Fitting a Minibinder to Adenosylcobinamide Kinase

The site on this adenosylcobinamide kinase from Eubacteriales posed a problem of mixed chemistry. Its helices offered nonpolar and aromatic side chains, while the neighboring loops carried both acids and arginines. A binder had to cover the oily surface without stranding charged groups away from water or a partner.

The target sequence: MLIFISGGVRSGKSALGEKLAAALAKERRKIYLATARDEDKEMAERICLHRRQRADKGFISVDRSVNITGDIPFFQPEDTVLLDCLGILLANELFCADRNPRQPAVVGKRILKEIISLNRRVSNLIIVSNELFSDGIEYDRPVEDYIRTLARLHREIVLHGDIAIECVYTGYQCHKGKTRLEACWSGPNPLN

The starting design, a helical minibinder of 63 residues: MPSEENRQFTRLLSKAVAYMKRQGRSFALGLRVAEHLMETGIYEAKGGRITDADLEETARELA

The predicted pose of the binder on its target:
Amino acid sequence: MLIFISGGVRSGKSALGEKLAAALAKERRKIYLATARDEDKEMAERICLHRRQRADKGFISVDRSVNITGDIPFFQPEDTVLLDCLGILLANELFCADRNPRQPAVVGKRILKEIISLNRRVSNLIIVSNELFSDGIEYDRPVEDYIRTLARLHREIVLHGDIAIECVYTGYQCHKGKTRLEACWSGPNPLN
Amino acid sequence: MPSEENRQFTRLLSKAVAYMKRQGRSFALGLRVAEHLMETGIYEAKGGRITDADLEETARELA
């Protein structure tokens, strides 16, 4: 299945993604696809701490700041993959200095194709992303390109996906695939 | 409530990215700084008044 989870920064969206990954994977592999970029030695040390914390929760970590299909042979058909966060992946892909061309629509379409390809490889892919709102203020070009590209990616992922969830501080709201989402919880091994 | 917090985050993101650009740092670091300030409650504790010094301090903690 392809599952999309969105919400505000403090909405509990990451915790929900982890719970769904556990419920779907059961005894099979659950993989955390980490998108944080190693920018210096201190960043590398924080990435290692996060890997250890995720391992304590039973996740296998795969580090991919760009090109999330670069390790497709690593993934197995029974895997459940949690990508947290799509927003960081997009920021890396749009604004990496070594990449040409940097057309936002082309980058967005490529990321979407990579997500679909990964989801064909594995049993379940859970995408966690931040919600952004335009408030009628014009931001600088890079921020506007980021906001518009992320919003288009969100719509396209929801269109291709099986389940779409919006996290709010009091819970969550299922916008697509409610019956399928309910089946995730009601299996022989619900969230533990 | 959730849409107001998301608007606040977008404005903080823009400010953080603009600061990082002036410092020769990445857009992604600006995004992470904005996320950290809201996730930890620092943004709320400061009444939304985030200074360049706050941005720099947070960036150094994440770097």
């Amino acid at each position: 299945m392809l599952i999309f989870i969105s919400g505000g920064v403090r909405s509990g969206k990451s915790a929900l993604g982890e719970k769904l990954a556990a419920a779907l994977a059961k005894e099979r592999r659950k993989i955390y696809l980490a998108t944080a970029r190693d920018e210096d030695k201190e960043m590398a040390e924080r990435i290692c701490l996060h890997r250890r914390q995720r391992a304590d929760k039973g996740f296998i970590s795969v580090d991919r700041s760009v090109n999330i299909t670069g390790d497709i042979p690593f993934f197995q058909p029974e895997d459940t993959v949690l990508l947290d966060c799509l927003g960081i992946l997009l920021a890396n892909e749009l604004f990496c200095a070594d990449r040409n061309p940097r057309q936002p629509a082309v980058v967005g379409k490529r990321i979407l194709k990579e997500i679909i390809s990964l989801n064909r490889r594995v049993s379940n892919l859970i995408i966690v992303s931040n919600e952004l709102f335009s408030d009628g203020i014009e931001y600088d070009r890079p921020v506007e390109d980021y906001i518009r590209t992320l919003a288009r990616l969100h719509r396209e992922i929801v269109l291709h996906g099986d389940i779409a969830i919006e996290c709010v501080y009091t819970g969550y709201q299922c916008h697509k695939g409610k019956t399928r989402l309910e089946a995730c919880w009601s299996g022989p091994n619900p969230l533990n | 409530m959730p849409s107001e917090e998301n608007r606040q985050f977008t404005r903080l993101l823009s400010k953080a990215v603009a600061y990082m650009k002036r410092q020769g740092r990445s857009f992604a670091l600006g995004l992470r700084v904005a996320e950290h300030l809201m996730e930890t409650g620092i943004y709320e504790a400061k009444g939304g008044r985030i200074t360049d010094a706050d941005l720099e301090e947070t960036a150094r903690e994440l770097a």

The effect of each mutation was inferred from a predicted complex, so structures and outcomes alike were computed, not measured. Each round altered the best design so far, called the reference, and was compared with it.

Round 1 changed binder Ser26 to Asp, and the ranking stayed about the same. In the loop before helix 2, serine had only grazed target Glu39. Aspartate formed a salt bridge with target Arg37 and lay against target Ala97, but an ion pair at the edge of a site may barely repay the water it displaces. Ser26 was kept.

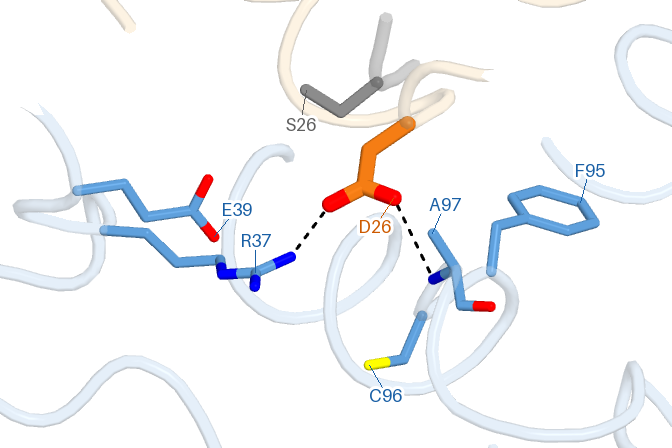
Ser26 to Asp near target Arg37, Glu39 and Ala97, with the old side chain in gray, the new one in orange and target residues in blue. Dashes in these pictures mark polar contacts in a single prediction; the text follows the consensus of the predictions, so the two can differ.

Round 2 combined Ser14 to Tyr in helix 1 with Glu61 to Tyr in helix 4. The pair ranked worse and was dropped. The small serine had sat against target Tyr139 and Val143, and Glu61 had made a backbone hydrogen bond to target Arg46. The mutant could not be placed reliably, so the cost could not be assigned to either ring.

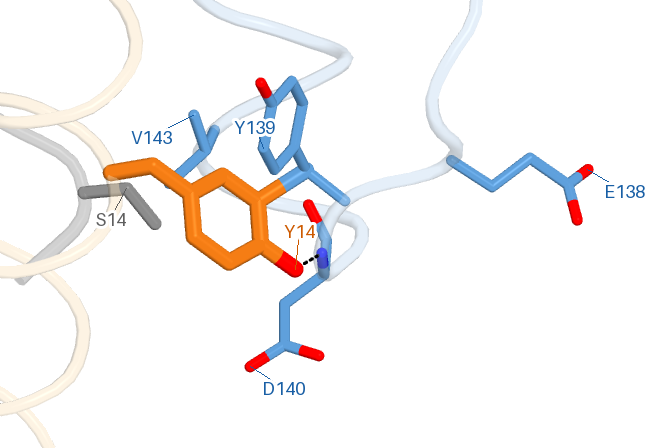
Ser14 to Tyr beside target Tyr139 and Val143.

In round 3, Ser3 to Ala left predicted binding essentially unchanged. Neither residue made a lasting contact with the target from the start of helix 1, and serine stayed.

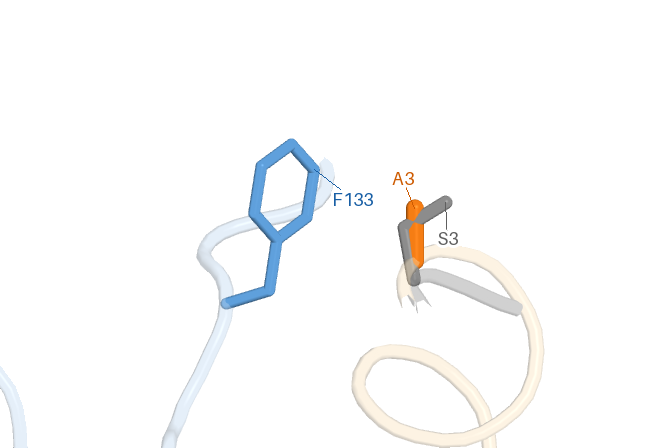
Ser3 to Ala, shown with target Phe133.

Round 4 tried Thr10 to Ile in helix 1, which ranked better and became the reference. Both side chains rested on target Tyr139 and Ile147, but isoleucine offered hydrocarbon in place of a hydroxyl, probably a better match for those neighbors. Binder Asn6 gained a hydrogen bond to the backbone of target Phe133, and binder Leu31 reached target Tyr146. The gain came despite binder Arg11 losing its salt bridge to target Asp135 and binder Ser14 leaving target Val143.

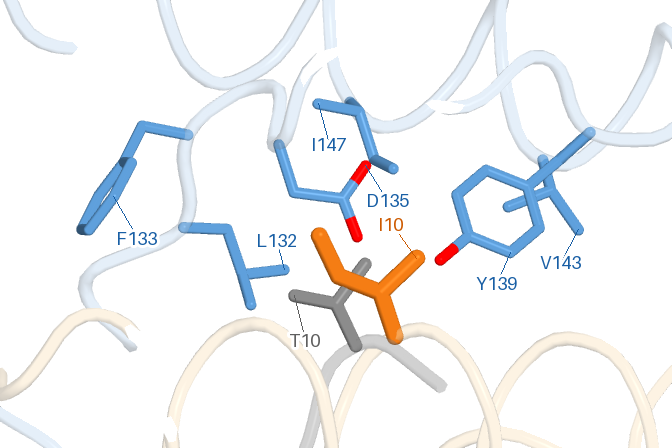
Thr10 to Ile among target Leu132, Tyr139 and Ile147.

Round 5 paired Asn6 to Asp in helix 1 with Ala28 to Asp in helix 2. Together they were predicted to diminish binding sharply and were discarded. Asn6 had been bonded to the backbone of target Phe133, while Ala28 had lain just within reach of target Ile88, Ala91 and Asn92. No dependable pose emerged. Either new charge might have been costly to bury, but this round could not separate them.

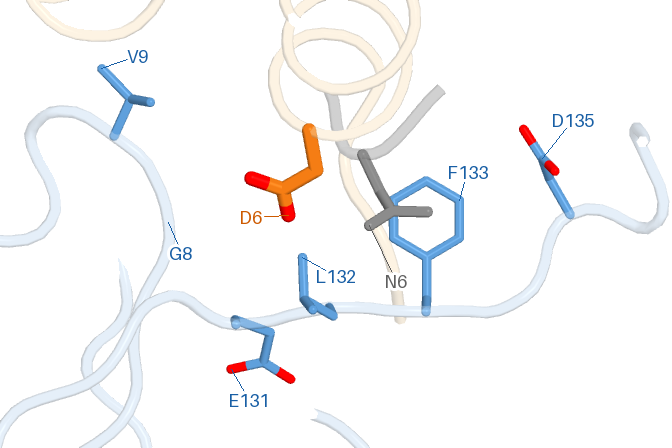
Asn6 to Asp near target Glu131, Phe133 and Asp135.

Round 6 changed Arg32 to Glu in helix 2. This design ranked far better and replaced the reference. Arginine had leaned on target Met43 and Ile88; glutamate kept only the Ile88 contact, and binder Ala28 settled against target Arg37. No new salt bridge appeared, so the contacts alone did not explain so large a gain. Reversing the charge may have relieved repulsion from target Arg37.

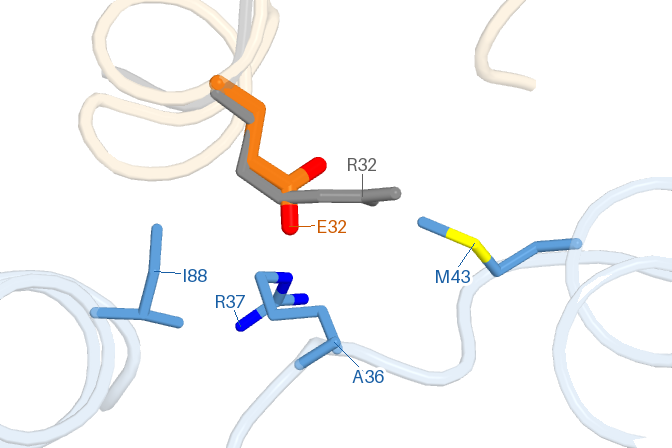
Arg32 to Glu with target Arg37, Met43 and Ile88.

In round 7, Phe27 to Pro in helix 2 and Glu44 to Gln in helix 3 together ranked far worse, and neither was kept. Phe27 had nestled among target Ala91, Phe95, Pro142, Val143 and Tyr146, and Glu44 had formed a salt bridge with target Arg10. The mutant had no trustworthy placement. Losing the aromatic ring, losing the charge or distorting the helix with proline could each have contributed.

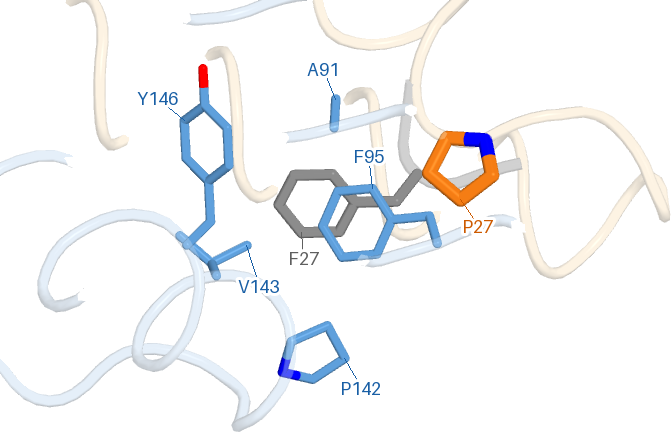
Phe27 to Pro amid target Ala91, Phe95, Pro142, Val143 and Tyr146.

Round 8, Leu29 to Phe in helix 2, made no appreciable difference to the ranking. Leucine had brushed target Glu39, whereas the ring lay on target Arg37. Meanwhile binder Ala28 lost its contact with Arg37, and binder Met38 lost a backbone hydrogen bond to target Arg10. Gains and losses apparently balanced, and Leu29 remained.

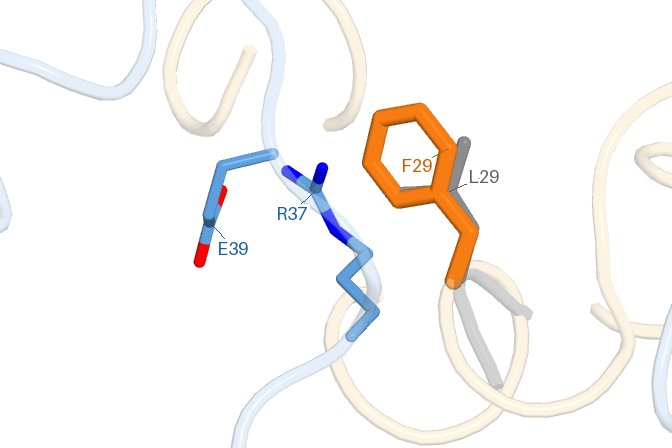
Leu29 to Phe near target Arg37 and Glu39.

Round 9 changed Met1 to Leu, which was predicted to diminish binding and was rejected. At the binder's N-terminus, methionine had touched target Gly8 and Glu131, with backbone hydrogen bonds to target Glu131 and Glu166. Leucine held no stable contact, and the bond from binder Met38 to target Arg10 also disappeared. The flexible, unbranched methionine perhaps let the terminus settle more easily.

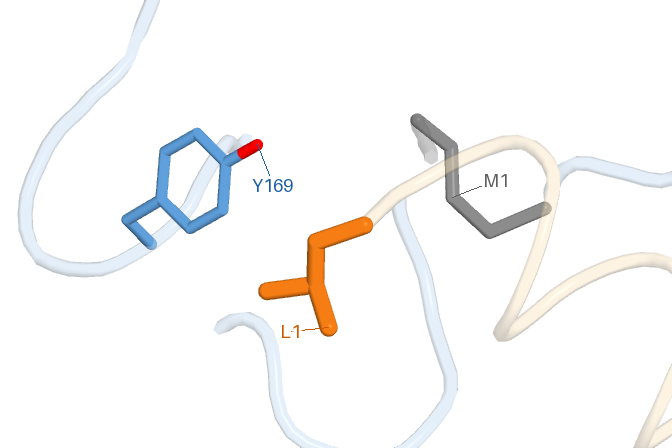
Met1 to Leu with target Tyr169, the old binder overlaid on the new pose.

Round 10 returned Ile10 to Thr. The reversion ranked far worse, so isoleucine stayed. It had been packed against target Leu132, Asp135, Tyr139 and Ile147; threonine kept only Tyr139 and added a hydrogen bond to the backbone of target Phe133. Binder Met1 lost its hold on target Glu131 and Glu166. Salt bridges formed from binder Glu5 to target Arg10 and from binder Arg11 to target Asp135, yet these polar gains evidently could not replace the nonpolar packing.

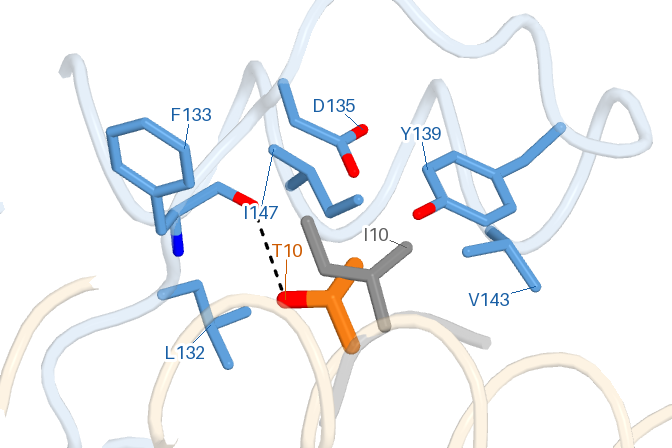
Ile10 to Thr among target Leu132, Phe133, Tyr139 and Ile147.

In round 11, Phe27 to Trp ranked worse and was set aside. Tryptophan met the same target residues as phenylalanine, from Ala91 to Tyr146, but backbone hydrogen bonds from binder Met1 to target Glu166 and from binder Met38 to target Arg10 were lost. The larger ring may have nudged the binder out of position.

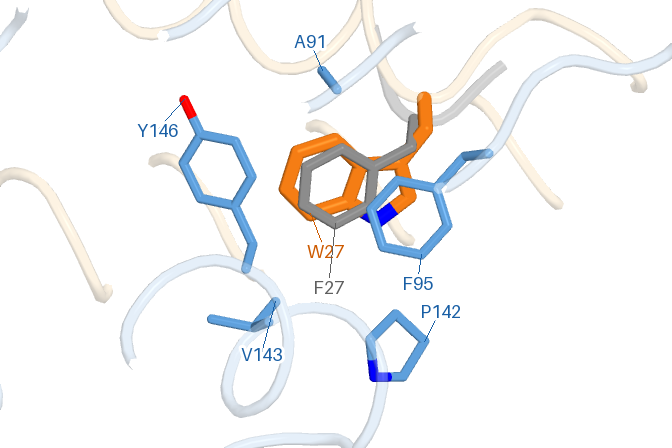
Phe27 to Trp against target Ala91, Phe95, Pro142, Val143 and Tyr146.

Round 12 tested Leu31 to Tyr in helix 2. Predicted binding fell steeply, and leucine was retained. Tyrosine preserved the packing on target Ile88 and Tyr146 and even added a hydrogen bond to target Asn130, but binder Met1 came away from target Glu131 and Glu166. A long, rigid ring was probably too much for a space that suited leucine.

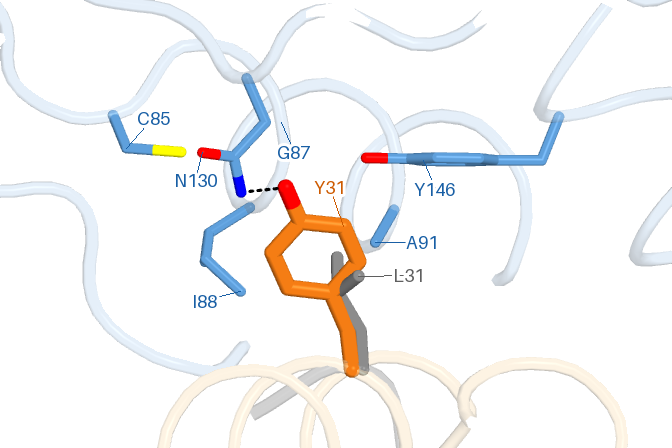
Leu31 to Tyr with target Ile88, Asn130 and Tyr146.

Round 13 combined Arg7 to His in helix 1 with Glu35 to Met in helix 2. The pair was predicted to boost binding and became the reference. Arginine had simply rested on target Asp135, whereas histidine also hydrogen bonded to it and reached target Ile137. Methionine gave up the glutamate's hydrogen bond to target Asn130 for glancing contacts with target Val9, Cys85, Ile88 and Asn130, and binder Met38 lost its bond to target Arg10. The benefit could have come from the histidine's fit, from removing a charge near nonpolar residues, or from both.

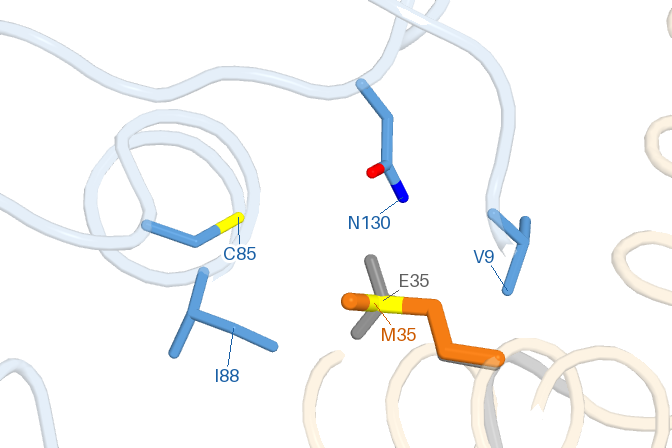
Glu35 to Met near target Val9, Cys85, Ile88 and Asn130.

Round 14 made Asn6 to Asp on its own, and the design ranked far worse. Aspartate still touched target Phe133 but lost the hydrogen bond to its backbone. Binder His7 lost its bond to target Asp135, and binder Ile10 drew away from that residue. The salt bridges of binder Glu5 and Arg11 reappeared without rescuing the design. Asparagine, which was kept, can donate a hydrogen bond where a carboxylate cannot, and nearby target Glu131 and Asp135 may also have repelled the charge. This mutation could therefore have accounted for round 5, leaving the effect of Asp28 unknown.

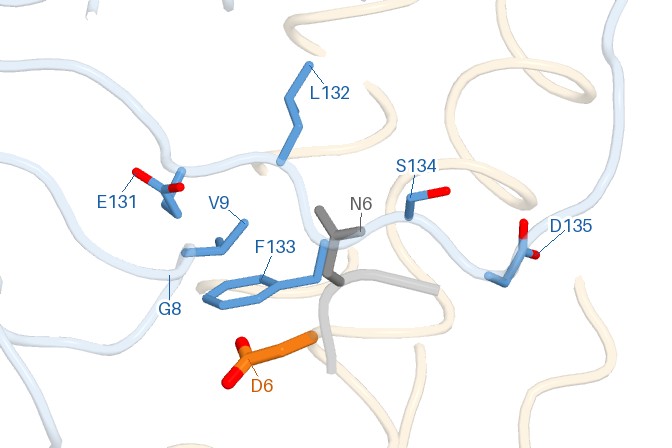
Asn6 to Asp beside target Glu131, Phe133 and Asp135.

In round 15, Val17 to Thr ranked level with the reference. From helix 1, both similarly shaped side chains only skimmed target Val143, so polarity seemed to matter little there. Valine stayed.

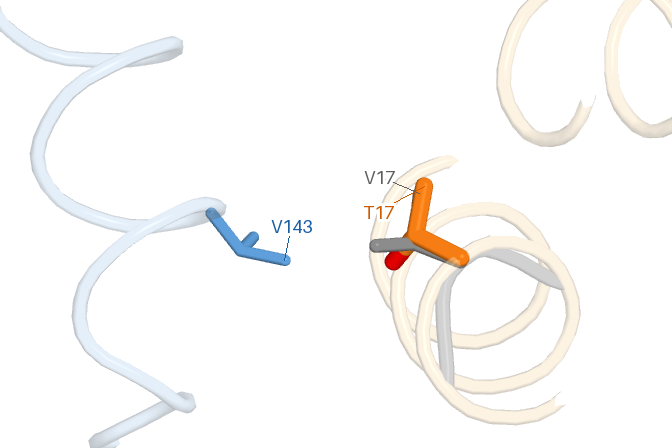
Val17 to Thr near target Val143.

Round 16 changed Leu62 to Met in helix 4, with no clear effect on predicted binding. A backbone hydrogen bond to target Arg46 gave way to packing against the same residue, apparently an even trade. Leucine was kept.

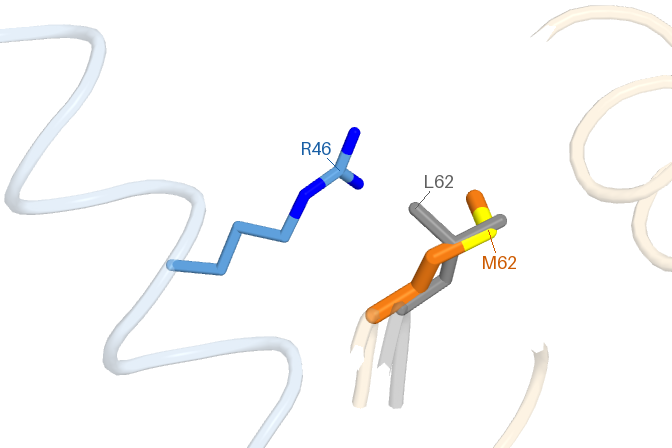
Leu62 to Met beside target Arg46.

Round 17 shortened Ile10 to Val, which ranked about the same and was not adopted. Valine kept target Leu132, Tyr139 and Ile147 but missed Asp135, and binder Leu13 slipped off target Tyr146. Valine is close to threonine in size, so the contrast with round 10 suggested that nonpolar character mattered more here than length.

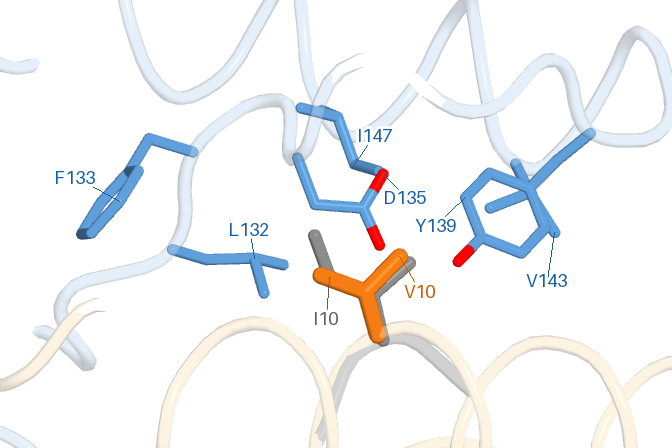
Ile10 to Val among target Leu132, Tyr139 and Ile147.

The best design was the one from round 13, carrying Thr10 to Ile, Arg32 to Glu, Arg7 to His and Glu35 to Met. It ranked far better than the start, and its interface was predicted with confidence.

Its sequence: MPSEENHQFIRLLSKAVAYMKRQGRSFALGLEVAMHLMETGIYEAKGGRITDADLEETARELA

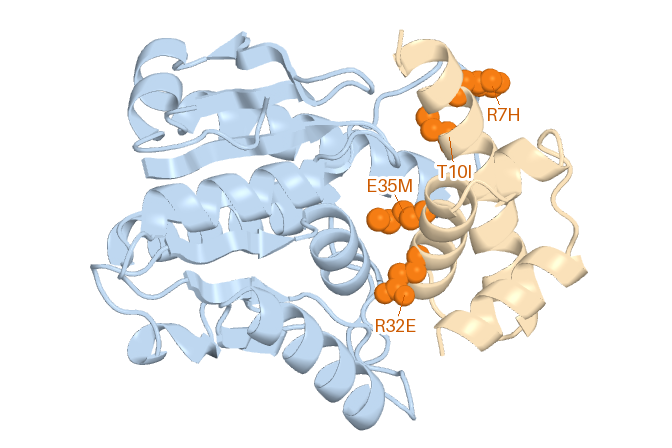
The whole final complex, with the target in pale blue, the binder in pale orange and side chains that differ from the start as orange spheres.

For this target, the predictions favored closely fitted nonpolar side chains on binder helices 1 and 2: isoleucine or valine at position 10 against target Leu132, Tyr139 and Ile147; phenylalanine at 27 among target Ala91, Phe95, Pro142, Val143 and Tyr146; and leucine at 31 against target Ile88 and Tyr146. Around this core they favored a neutral hydrogen bond donor at 6 for the target's Phe133 backbone, glutamate over arginine at 32, methionine over leucine at 1, and His7 with Met35, tested only as a pair. Binder Glu44 paired with target Arg10, though its contribution was never isolated, and positions 3, 17, 26, 29 and 62 tolerated the substitutions tried. The predictions argued against larger side chains at 27 and 31, a hydroxyl at 10 and a negative charge at 6, even when such changes brought new hydrogen bonds or salt bridges.